Shaping a nanobody against the copper resistance protein NlpE

The starting design was a nanobody of 113 residues, modelled with all three CDRs and part of its framework resting against the copper resistance protein NlpE from Flavobacterium sp. Every structure and outcome here was computed rather than measured.

The target, possibly a single domain of the protein: MKKFWMLAAAIFALSCSSDDSADDNQSSVKVDGQKYTYEHLLMSDASDFPLSDADAKTTYFYLVEPVPCSGAPCSRPVGMSITIVQPLGQTSLEGTYQFTPGTIPRANVYDHKSQSQSGAGSVTVTRLDNGEYELRFSEDATLVNQGFARSLKGKVKGNFEVIPFDYRTGNGQTN

The starting nanobody: QVQLVESGGGLVQPGRSLRLSCAASGYISSDFSKAWYRQAPGKQRELVASINDDGKTYYADSVKGRFTISRDNGKNTVYLQMNSLKPEDTAVYYCNVPEIQYWGQGTQVTVSS

Folding the sequences together gives this model.
């Protein structure tokens, strides 16, 4: 009698919904709606850098673009930098950090492609049980250059490789 | 992409001076620190001098009193004045912006008699 159901159910379920759908395990960063992709995630404790604020703990997060290395010596540029400044004695990077210059705690974002720094908004840092970090931008986050504001949307998530600050020559990665 | 470009290196005799410059090819926040590193043959790269956004400076002990870091008034240019040069100052000198991990390609300084 009626036997046409079996094919319709099989077609729908598998290839569309599980592939590209908003997977919270994936990074998704957009600047004015343009998607940015990062290949390598780095972090560094910059608290010991001479001239770091003596009353603060400073951490850099570096998002490296999938850009072919050219020239010699090769220097692979960071696509986006996220700086977190915390009060001394903080043992966790987790928290929400406003883009308010000169305050502690705070964050700052620099986007190399648009040559813009954070304006409005915040970033929320979450440490996952597997040791990964998620850095999620607030809905009102912006990047600003000379008064021109761009939207900054989304998050970066993954394993951030700890690199020595300043003495690795970009060691292991961008240099 | 924004690039850092060092200039002012060369071959000089001991006791002479050189002035290094580092210019950015585009916008970089004036709130970022600027640093000079050097790497001699067979050695690890080392911090030479740095300057932060409010003008506070740091110098490695080996260069204190001889080298002066400065920056142009809010422009994306940083300088290293190197006086009383010694053979042990021979190295490739790199400009660096730590907050964004930008490095220049370096400029060679050679101090020899």
């Amino acid at each position: 009698m009626k036997k046409f159901w079996m094919l319709a159910a099989a077609i729908f379920a598998l290839s569309c919904s599980s592939d590209d759908s908003a997977d919270d395990n994936q990074s998704s960063v957009k600047v004015d709606g343009q998607k940015y992709t990062y290949e390598h995630l780095l972090m560094s404790d910059a608290s010991d850098f001479p001239l770091s604020d003596a009353d603060a703990k400073t951490t850099y997060f570096y998002l490296v673009e999938p850009v072919p290395c050219s020239g010699a010596p090769c220097s692979r540029p960071v696509g986006m930098s996220i700086t977190i400044v915390q009060p001394l004695g903080q043992t966790s990077l987790e928290g929400t950090y406003q883009f308010t210059p000169g305050t502690i705690p705070r964050a700052n974002v620099y986007d190399h492609k648009s040559q813009s720094q954070s304006g409005a908004g915040s970033v929320t840092v979450t440490r996952l049980d597997n040791g990964e970090y998620e850095l999620r931008f607030s809905e009102d986050a912006t990047l600003v250059n000379q008064g021109f504001a761009r939207s900054l949307k989304g998050k970066v998530k993954g394993n951030f490789e700890v690199i020595p600050f300043d003495y690795r020559t970009g060691n292991g990665q961008t240099n | 992409q924004v690039q850092l470009v060092e200039s002012g290196g060369g071959l000089v005799q001991p006791g002479r001076s050189l002035r290094l410059s580092c210019a950015a090819s585009g916008y970089i926040s004036s709130d970022f620190s600027k640093a000079w590193y050097r790497q001699a043959p067979g050695k690890q790269r080392e911090l030479v001098a740095s300057i932060n956004d409010d003008g506070k400076t740091y110098y490695a002990d080996s260069v204190k009193g001889r080298f002066t870091i400065s920056r142009d008034n809010g422009k994306n240019t940083v300088y290293l004045q190197m006086n009383s040069l010694k053979p042990e100052d021979t190295a490739v000198y790199y400009c660096n912006v730590p907050e964004i991990q930008y490095w220049g390609q370096g400029t060679q300084v050679t101090v020899s008699s």

Numbering runs sequentially along each chain, without an antibody scheme. The binder's CDR1 lay against target strand residues Y110, Q115 and Q117, and CDR2 against the target loop carrying F49, P50 and L51. CDR3 reached across the target's F49, Y60, Y62, S81, Y110 and H112, while framework R45 hydrogen-bonded to the backbone of target T169. Each variant was built on the baseline, the best design so far, and mutations always refer to the binder.

The first variant was Y27→R + F32→I + I100→R. All three original residues touched target Y110, with Y27 also contacting Q115 and I100 also S81. The resulting complex was predicted to be looser than the baseline's. No reliable pose emerged, so I can only suggest that trading rings and hydrocarbon for two positive charges and a smaller side chain suited the Y110 surface poorly.

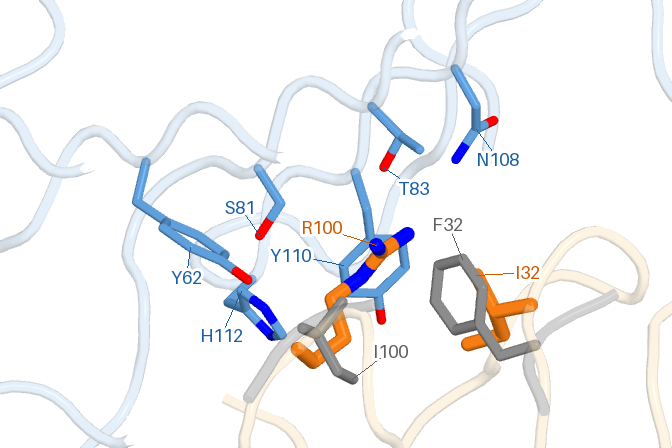
I100→R and F32→I near target S81, Y110 and H112, with old side chains in gray, new ones in orange and target residues in blue. Only one of the repeated predictions is pictured each time, with dashes for its possible hydrogen bonds; the discussion ignores those that don't recur across predictions.

Next came F32→D + I51→L + Y102→F. The binder's F32 rested on target Y110, I51 grazed target L51, and Y102 packed against and hydrogen-bonded to target H112. These mutations weakened predicted binding. The placement was again uncertain, though a charge beside an aromatic ring and the loss of a hydroxyl were both plausible costs.

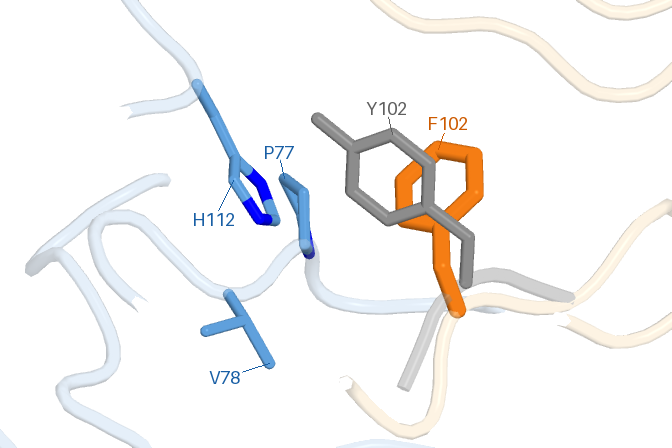
Y102→F near target P77, V78 and H112, with the variant laid onto the earlier design's pose.

In P98→W + E99→M, the proline had rested on target F49, and the glutamate on Y60 with a backbone hydrogen bond to S81. Relative to the baseline, the pair seemed to leave modelled complex formation about unaffected. W98 reached target F49, Y60 and F165, but M99 lacked the S81 bond, and packing on target P50 and H112 was lost. Gains and losses may have cancelled, and the baseline stayed.

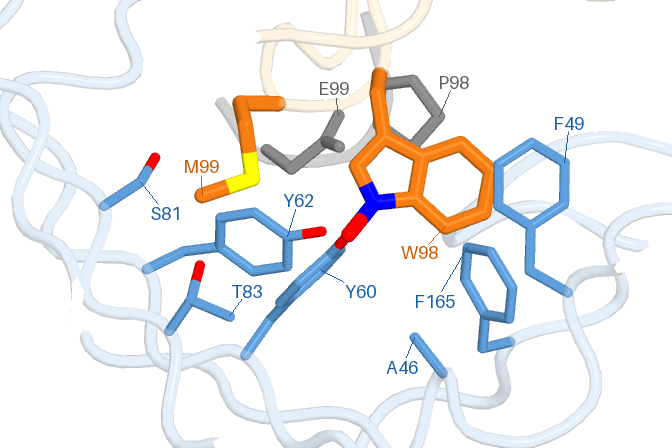
P98→W and E99→M among target F49, Y60, Y62 and F165.

Then came S50→T + E99→F + Q101→G, where S50 had touched target F49, E99 target Y60 and S81, and Q101 target Y62. This variant showed far better predicted binding and became the baseline. T50 stayed on F49, while F99 settled among target A46, F49, Y60 and F165. The backbones of F99 and G101, along with binder N96, now hydrogen-bonded to target Q173. A phenyl ring probably suits that aromatic pocket better than a carboxylate, and glycine may let the target's tail approach, but the three mutations share the credit.

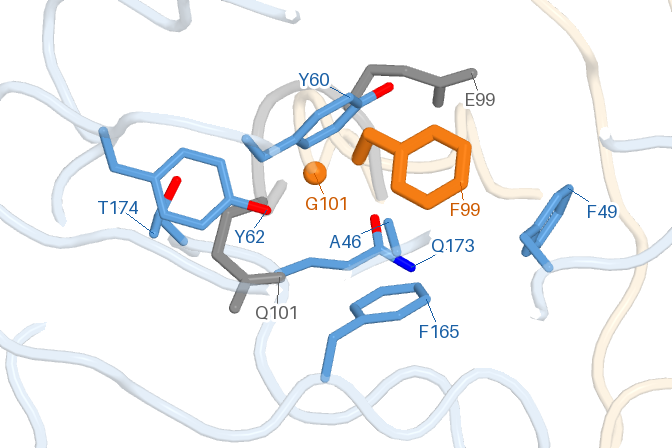
E99→F and Q101→G with target A46, F49, Y60, F165 and Q173.

G101→N + Y102→L replaced the glycine bonded to target Q173 and a tyrosine that now touched target Y110 and H112. Grafting these onto the baseline loosened its predicted grip. N101 lay against Q173 without the backbone bond, and L102 only brushed H112. Leucine has neither a flat ring nor a hydroxyl to offer a histidine, so either mutation could have contributed.

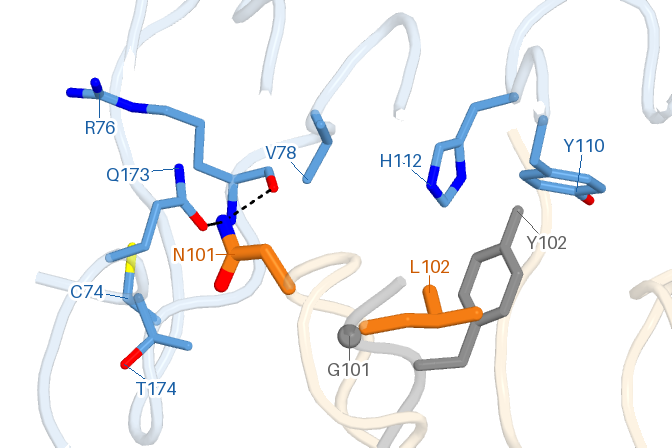
G101→N and Y102→L near target Y110, H112 and Q173.

Let's talk about T50→N + F99→P, which altered the threonine on target F49 and the ring in the aromatic pocket. It hurt predicted binding badly. N50 added a hydrogen bond to the backbone of target P50, but P99 kept only target Y60. Proline is short and lacks a backbone NH, which likely explains the vacated pocket and the missing bond to target Q173.

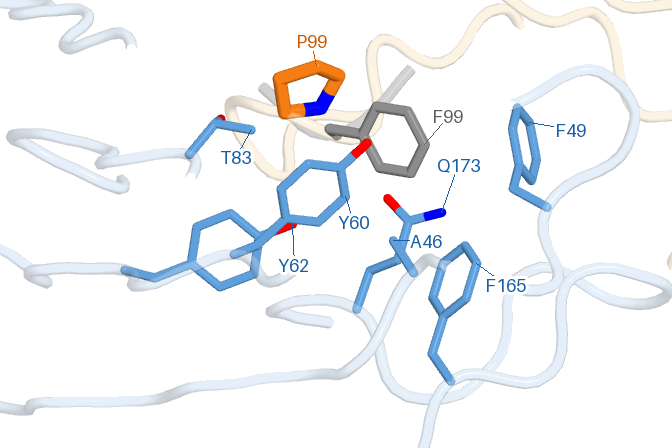
F99→P with target A46, F49, Y60, F165 and Q173.

F99→L + I100→Q + Y102→N changed the pocket residue and two residues lying on target Y110 and H112. The complex was predicted to be much looser than the baseline's. L99 kept target A46 and Y60 but missed F49 and F165, N102 hardly reached H112, and the backbone bonds to target Q173 disappeared. A new salt bridge between binder D31 and target R106 apparently could not compensate.

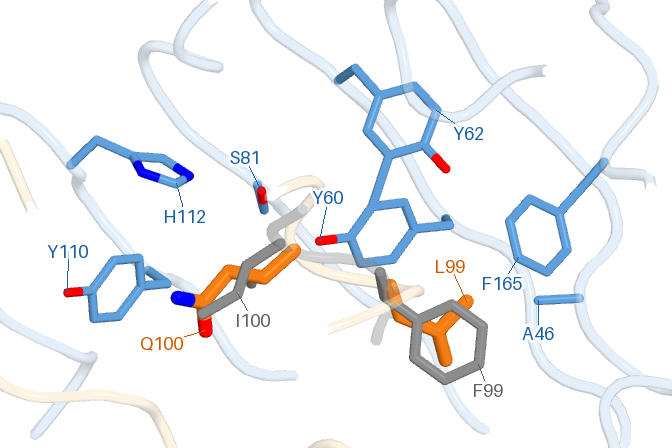
F99→L and I100→Q near target A46, Y60, Y110 and H112.

In G26→A + N96→R, the glycine had skimmed target Q115 and the asparagine had hydrogen-bonded to target Q173. The pair greatly weakened predicted binding. There was no dependable pose to inspect. A long, charged arginine may not fit where a short amide met the tail, though the alanine cannot be cleared.

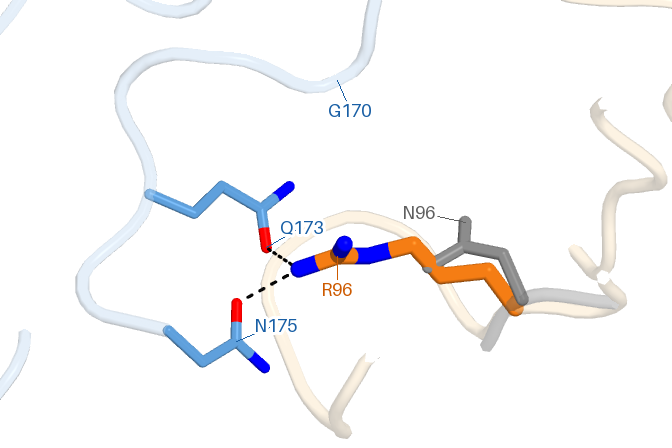
N96→R near target G170, Q173 and N175.

The next variant was Y27→L + P98→V. Y27 lay on target N145 and Q146 with a backbone bond to Q115, and P98 lay on target F49. Relative to the baseline, the pair seemed to favor modelled complex formation, and it was carried forward. V98 touched both F49 and F165, and the backbone of L27 bonded to target Y110 and Q115. Binder S29, F32 and S33 gained packing as I100 and Y102 left Y110. Perhaps valine extended the hydrophobic cover while leucine let CDR1 settle.

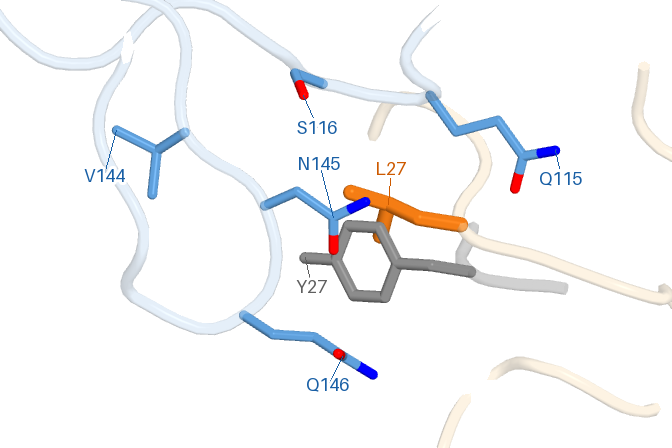
Y27→L near target Q115, N145 and Q146.

I51→L + F99→K changed an isoleucine at the edge of target L51 and the pocket phenylalanine, whose backbone now bonded to both Q173 and T174 of the target. This variant showed poorer predicted binding. The new leucine made no consistent contact. K99 still lay along target Y60 and F165 but lost A46, F49 and the T174 bond, suggesting that a slim, charged chain only partly replaces a ring.

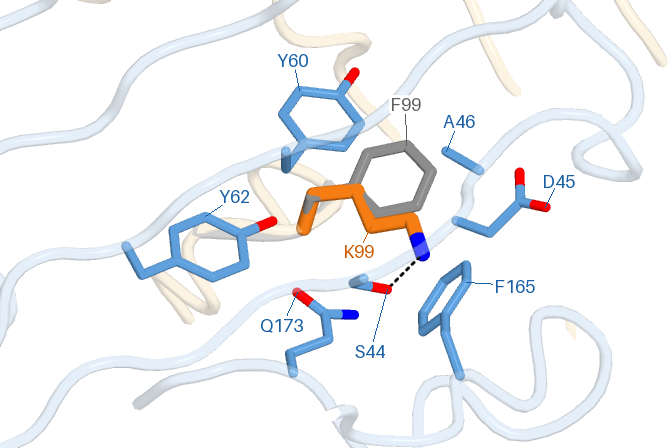
F99→K with target A46, Y60, Y62, F165 and Q173.

V97→R + F99→L took a valine that scarcely met target Q173, together with the same pocket ring. Grafting them onto the baseline sharply loosened its predicted grip. The model found no convincing placement. Leucine had covered less of the pocket earlier, but the arginine could also have disturbed CDR3.

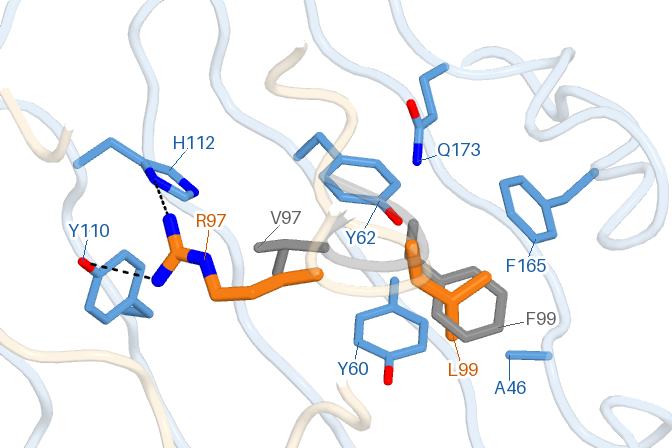
F99→L and V97→R near target Y60, H112, F165 and Q173.

Consider D31→F + S33→L. D31 touched target N108 and bonded through its backbone to Y60, while S33 rested on target F49. The pair hurt predicted binding considerably. F31 packed on target P101 and N108 without the Y60 bond, and L33 touched target F49 and L51. Those contacts do not readily explain so large a drop, although the added bulk may have strained CDR1.

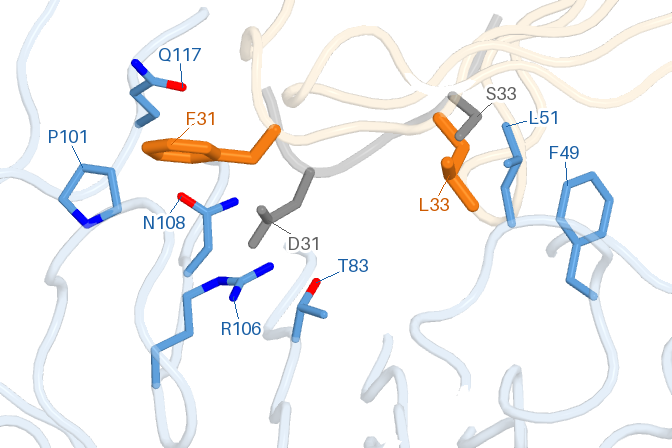
D31→F and S33→L near target F49, L51, P101 and N108.

In I28→T + S33→L + G101→S, I28 had lightly touched target Y110, S33 had rested on F49, and G101 had bonded to Q173. The complex was expected to be far looser than the baseline's. Its pose was uncertain, so no single cause stood out, but both leucine at binder position 33 and a side chain at 101 had appeared in earlier setbacks.

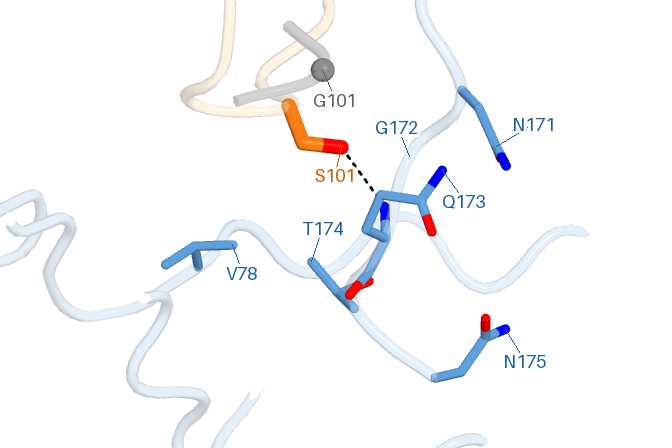
G101→S beside target G172, Q173, T174 and N175.

D31→P + S33→P replaced the aspartate at target Y60 and N108 and the serine on target F49. The pair strengthened predicted binding and became the baseline. P31 packed on target Y110 and Q117, and P33 on F49. Binder F99 added target Y62 and N52 bonded to the backbone of target L51, although L27 lost its backbone bonds. Prolines stack well against aromatic rings and restrict a loop's motion, and either effect may have helped.

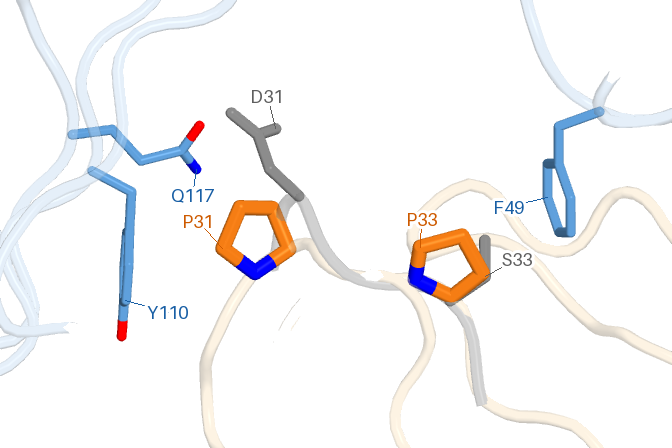
D31→P and S33→P with target F49, Y110 and Q117, the old binder laid onto the new pose.

L27→H + F99→P changed the leucine now resting on target Q115 and the ring in the pocket. Relative to the baseline, this seemed to strongly disfavor modelled complex formation. H27 kept the Q115 contact. P99 touched target Y60, Y62 and F165 but lost A46, F49 and the backbone bonds to Q173 and T174, making position 99 the likelier cause.

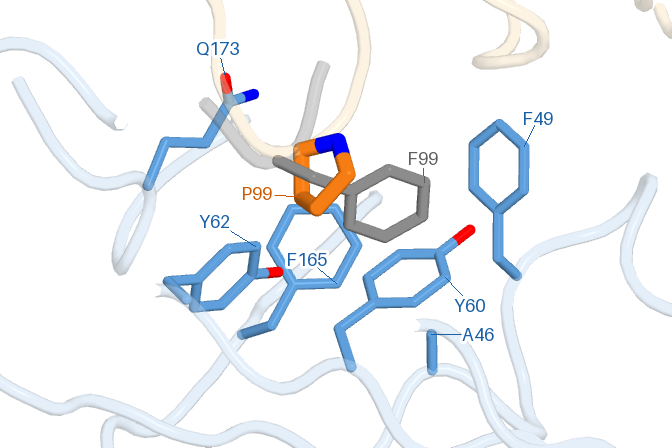
F99→P with target A46, F49, Y60, Y62 and F165.

Then came L27→W + P31→D, where L27 touched target Q115 and P31 lay on target Y110 and Q117. This variant showed poorer predicted binding. W27 spread over target Y110 and Q115 through Q117, and D31 hydrogen-bonded to target N108. However, binder F99 lost target Y62 and its bond to T174. A broader CDR1 contact may have come at the expense of how CDR3 sat.

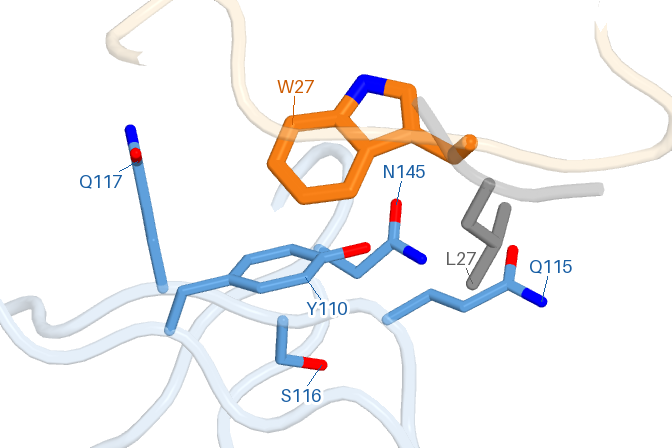
L27→W near target Y110, Q115, S116 and Q117, the old binder laid onto the new pose.

F99→S + G101→N altered the pocket ring and the glycine whose backbone now bonded to target Q173 and N175. Grafting them onto the baseline greatly loosened its predicted grip. S99 reached only target Y60. N101 found a bond to the backbone of target T174, but the earlier bonds to the tail were gone. Serine was probably too small and polar for the pocket.

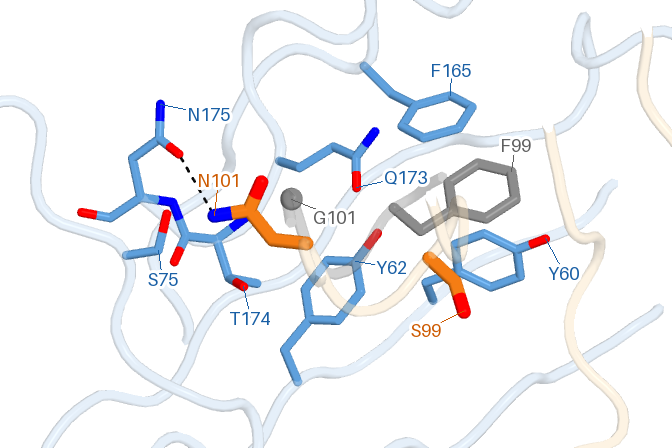
F99→S and G101→N near target Y60, F165, Q173 and T174.

Let's talk about N52→S + G101→M. N52 packed on target L51 and bonded to its backbone, while G101 held target Q173 and N175. The pair hurt predicted binding severely. S52 kept the packing without the bond, and M101 touched target I163 instead of the tail. Binder N96 and F99 lost their tail bonds too, as though the methionine had displaced that segment.

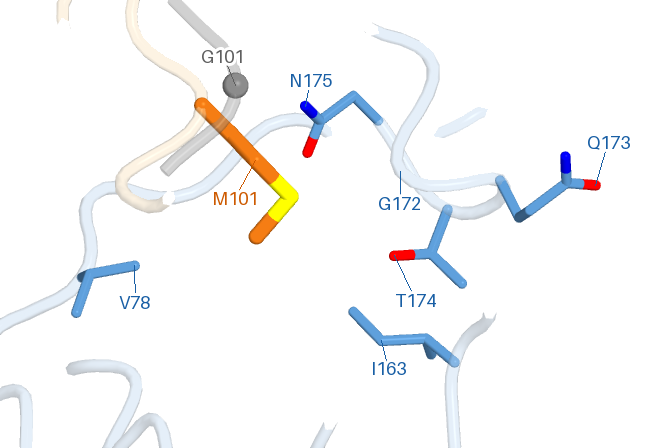
G101→M near target I163, Q173, T174 and N175.

The best design overall carried Y27→L + D31→P + S33→P + S50→T + P98→V + E99→F + Q101→G. It was predicted to bind far better than the starting design, and its interface was modelled with confidence.

Its sequence: QVQLVESGGGLVQPGRSLRLSCAASGLISSPFPKAWYRQAPGKQRELVATINDDGKTYYADSVKGRFTISRDNGKNTVYLQMNSLKPEDTAVYYCNVVFIGYWGQGTQVTVSS

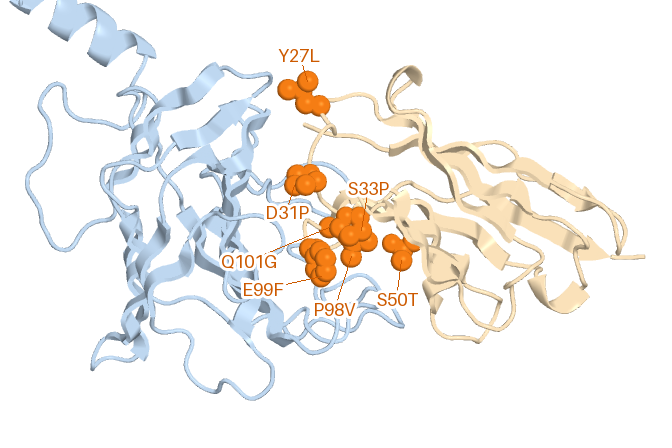
The whole final complex, with the target in pale blue, the binder in pale orange and the side chains that differ from the start as orange spheres.

So what does this target want? The predictions favor phenylalanine at binder position 99, among target A46, F49, Y60, Y62 and F165, with valine at 98 covering F49 and F165 beside it. They favor glycine at 101 and asparagine at 96, so that CDR3 can hydrogen-bond along the target's Q173 to N175, mostly through its backbone. Framework Y37, Q44, R45, L47 and W103 hold the preceding target stretch, Y167 to N171, though none of these was varied.

In CDR1, the predictions favor compact nonpolar residues: leucine at 27 on target Q115, proline at 31 on Y110 and Q117, and proline at 33 on F49, with binder F32 kept against target Y60 and S81. In CDR2, the binder's T50, N52 and Y58 cover the target's F49 to L51 loop.

The predictions argue against leucine, lysine, serine or proline at 99, a side chain at 101, leucine at 33, arginine at 96 or 97, and replacing the tyrosine at 102. Because mutations always came in groups, each preference is an inference, best supported at 99 and 101. Extra contacts at the rim did not ensure better predicted binding, and the designs that fared best kept the aromatic pocket filled and the target's tail close.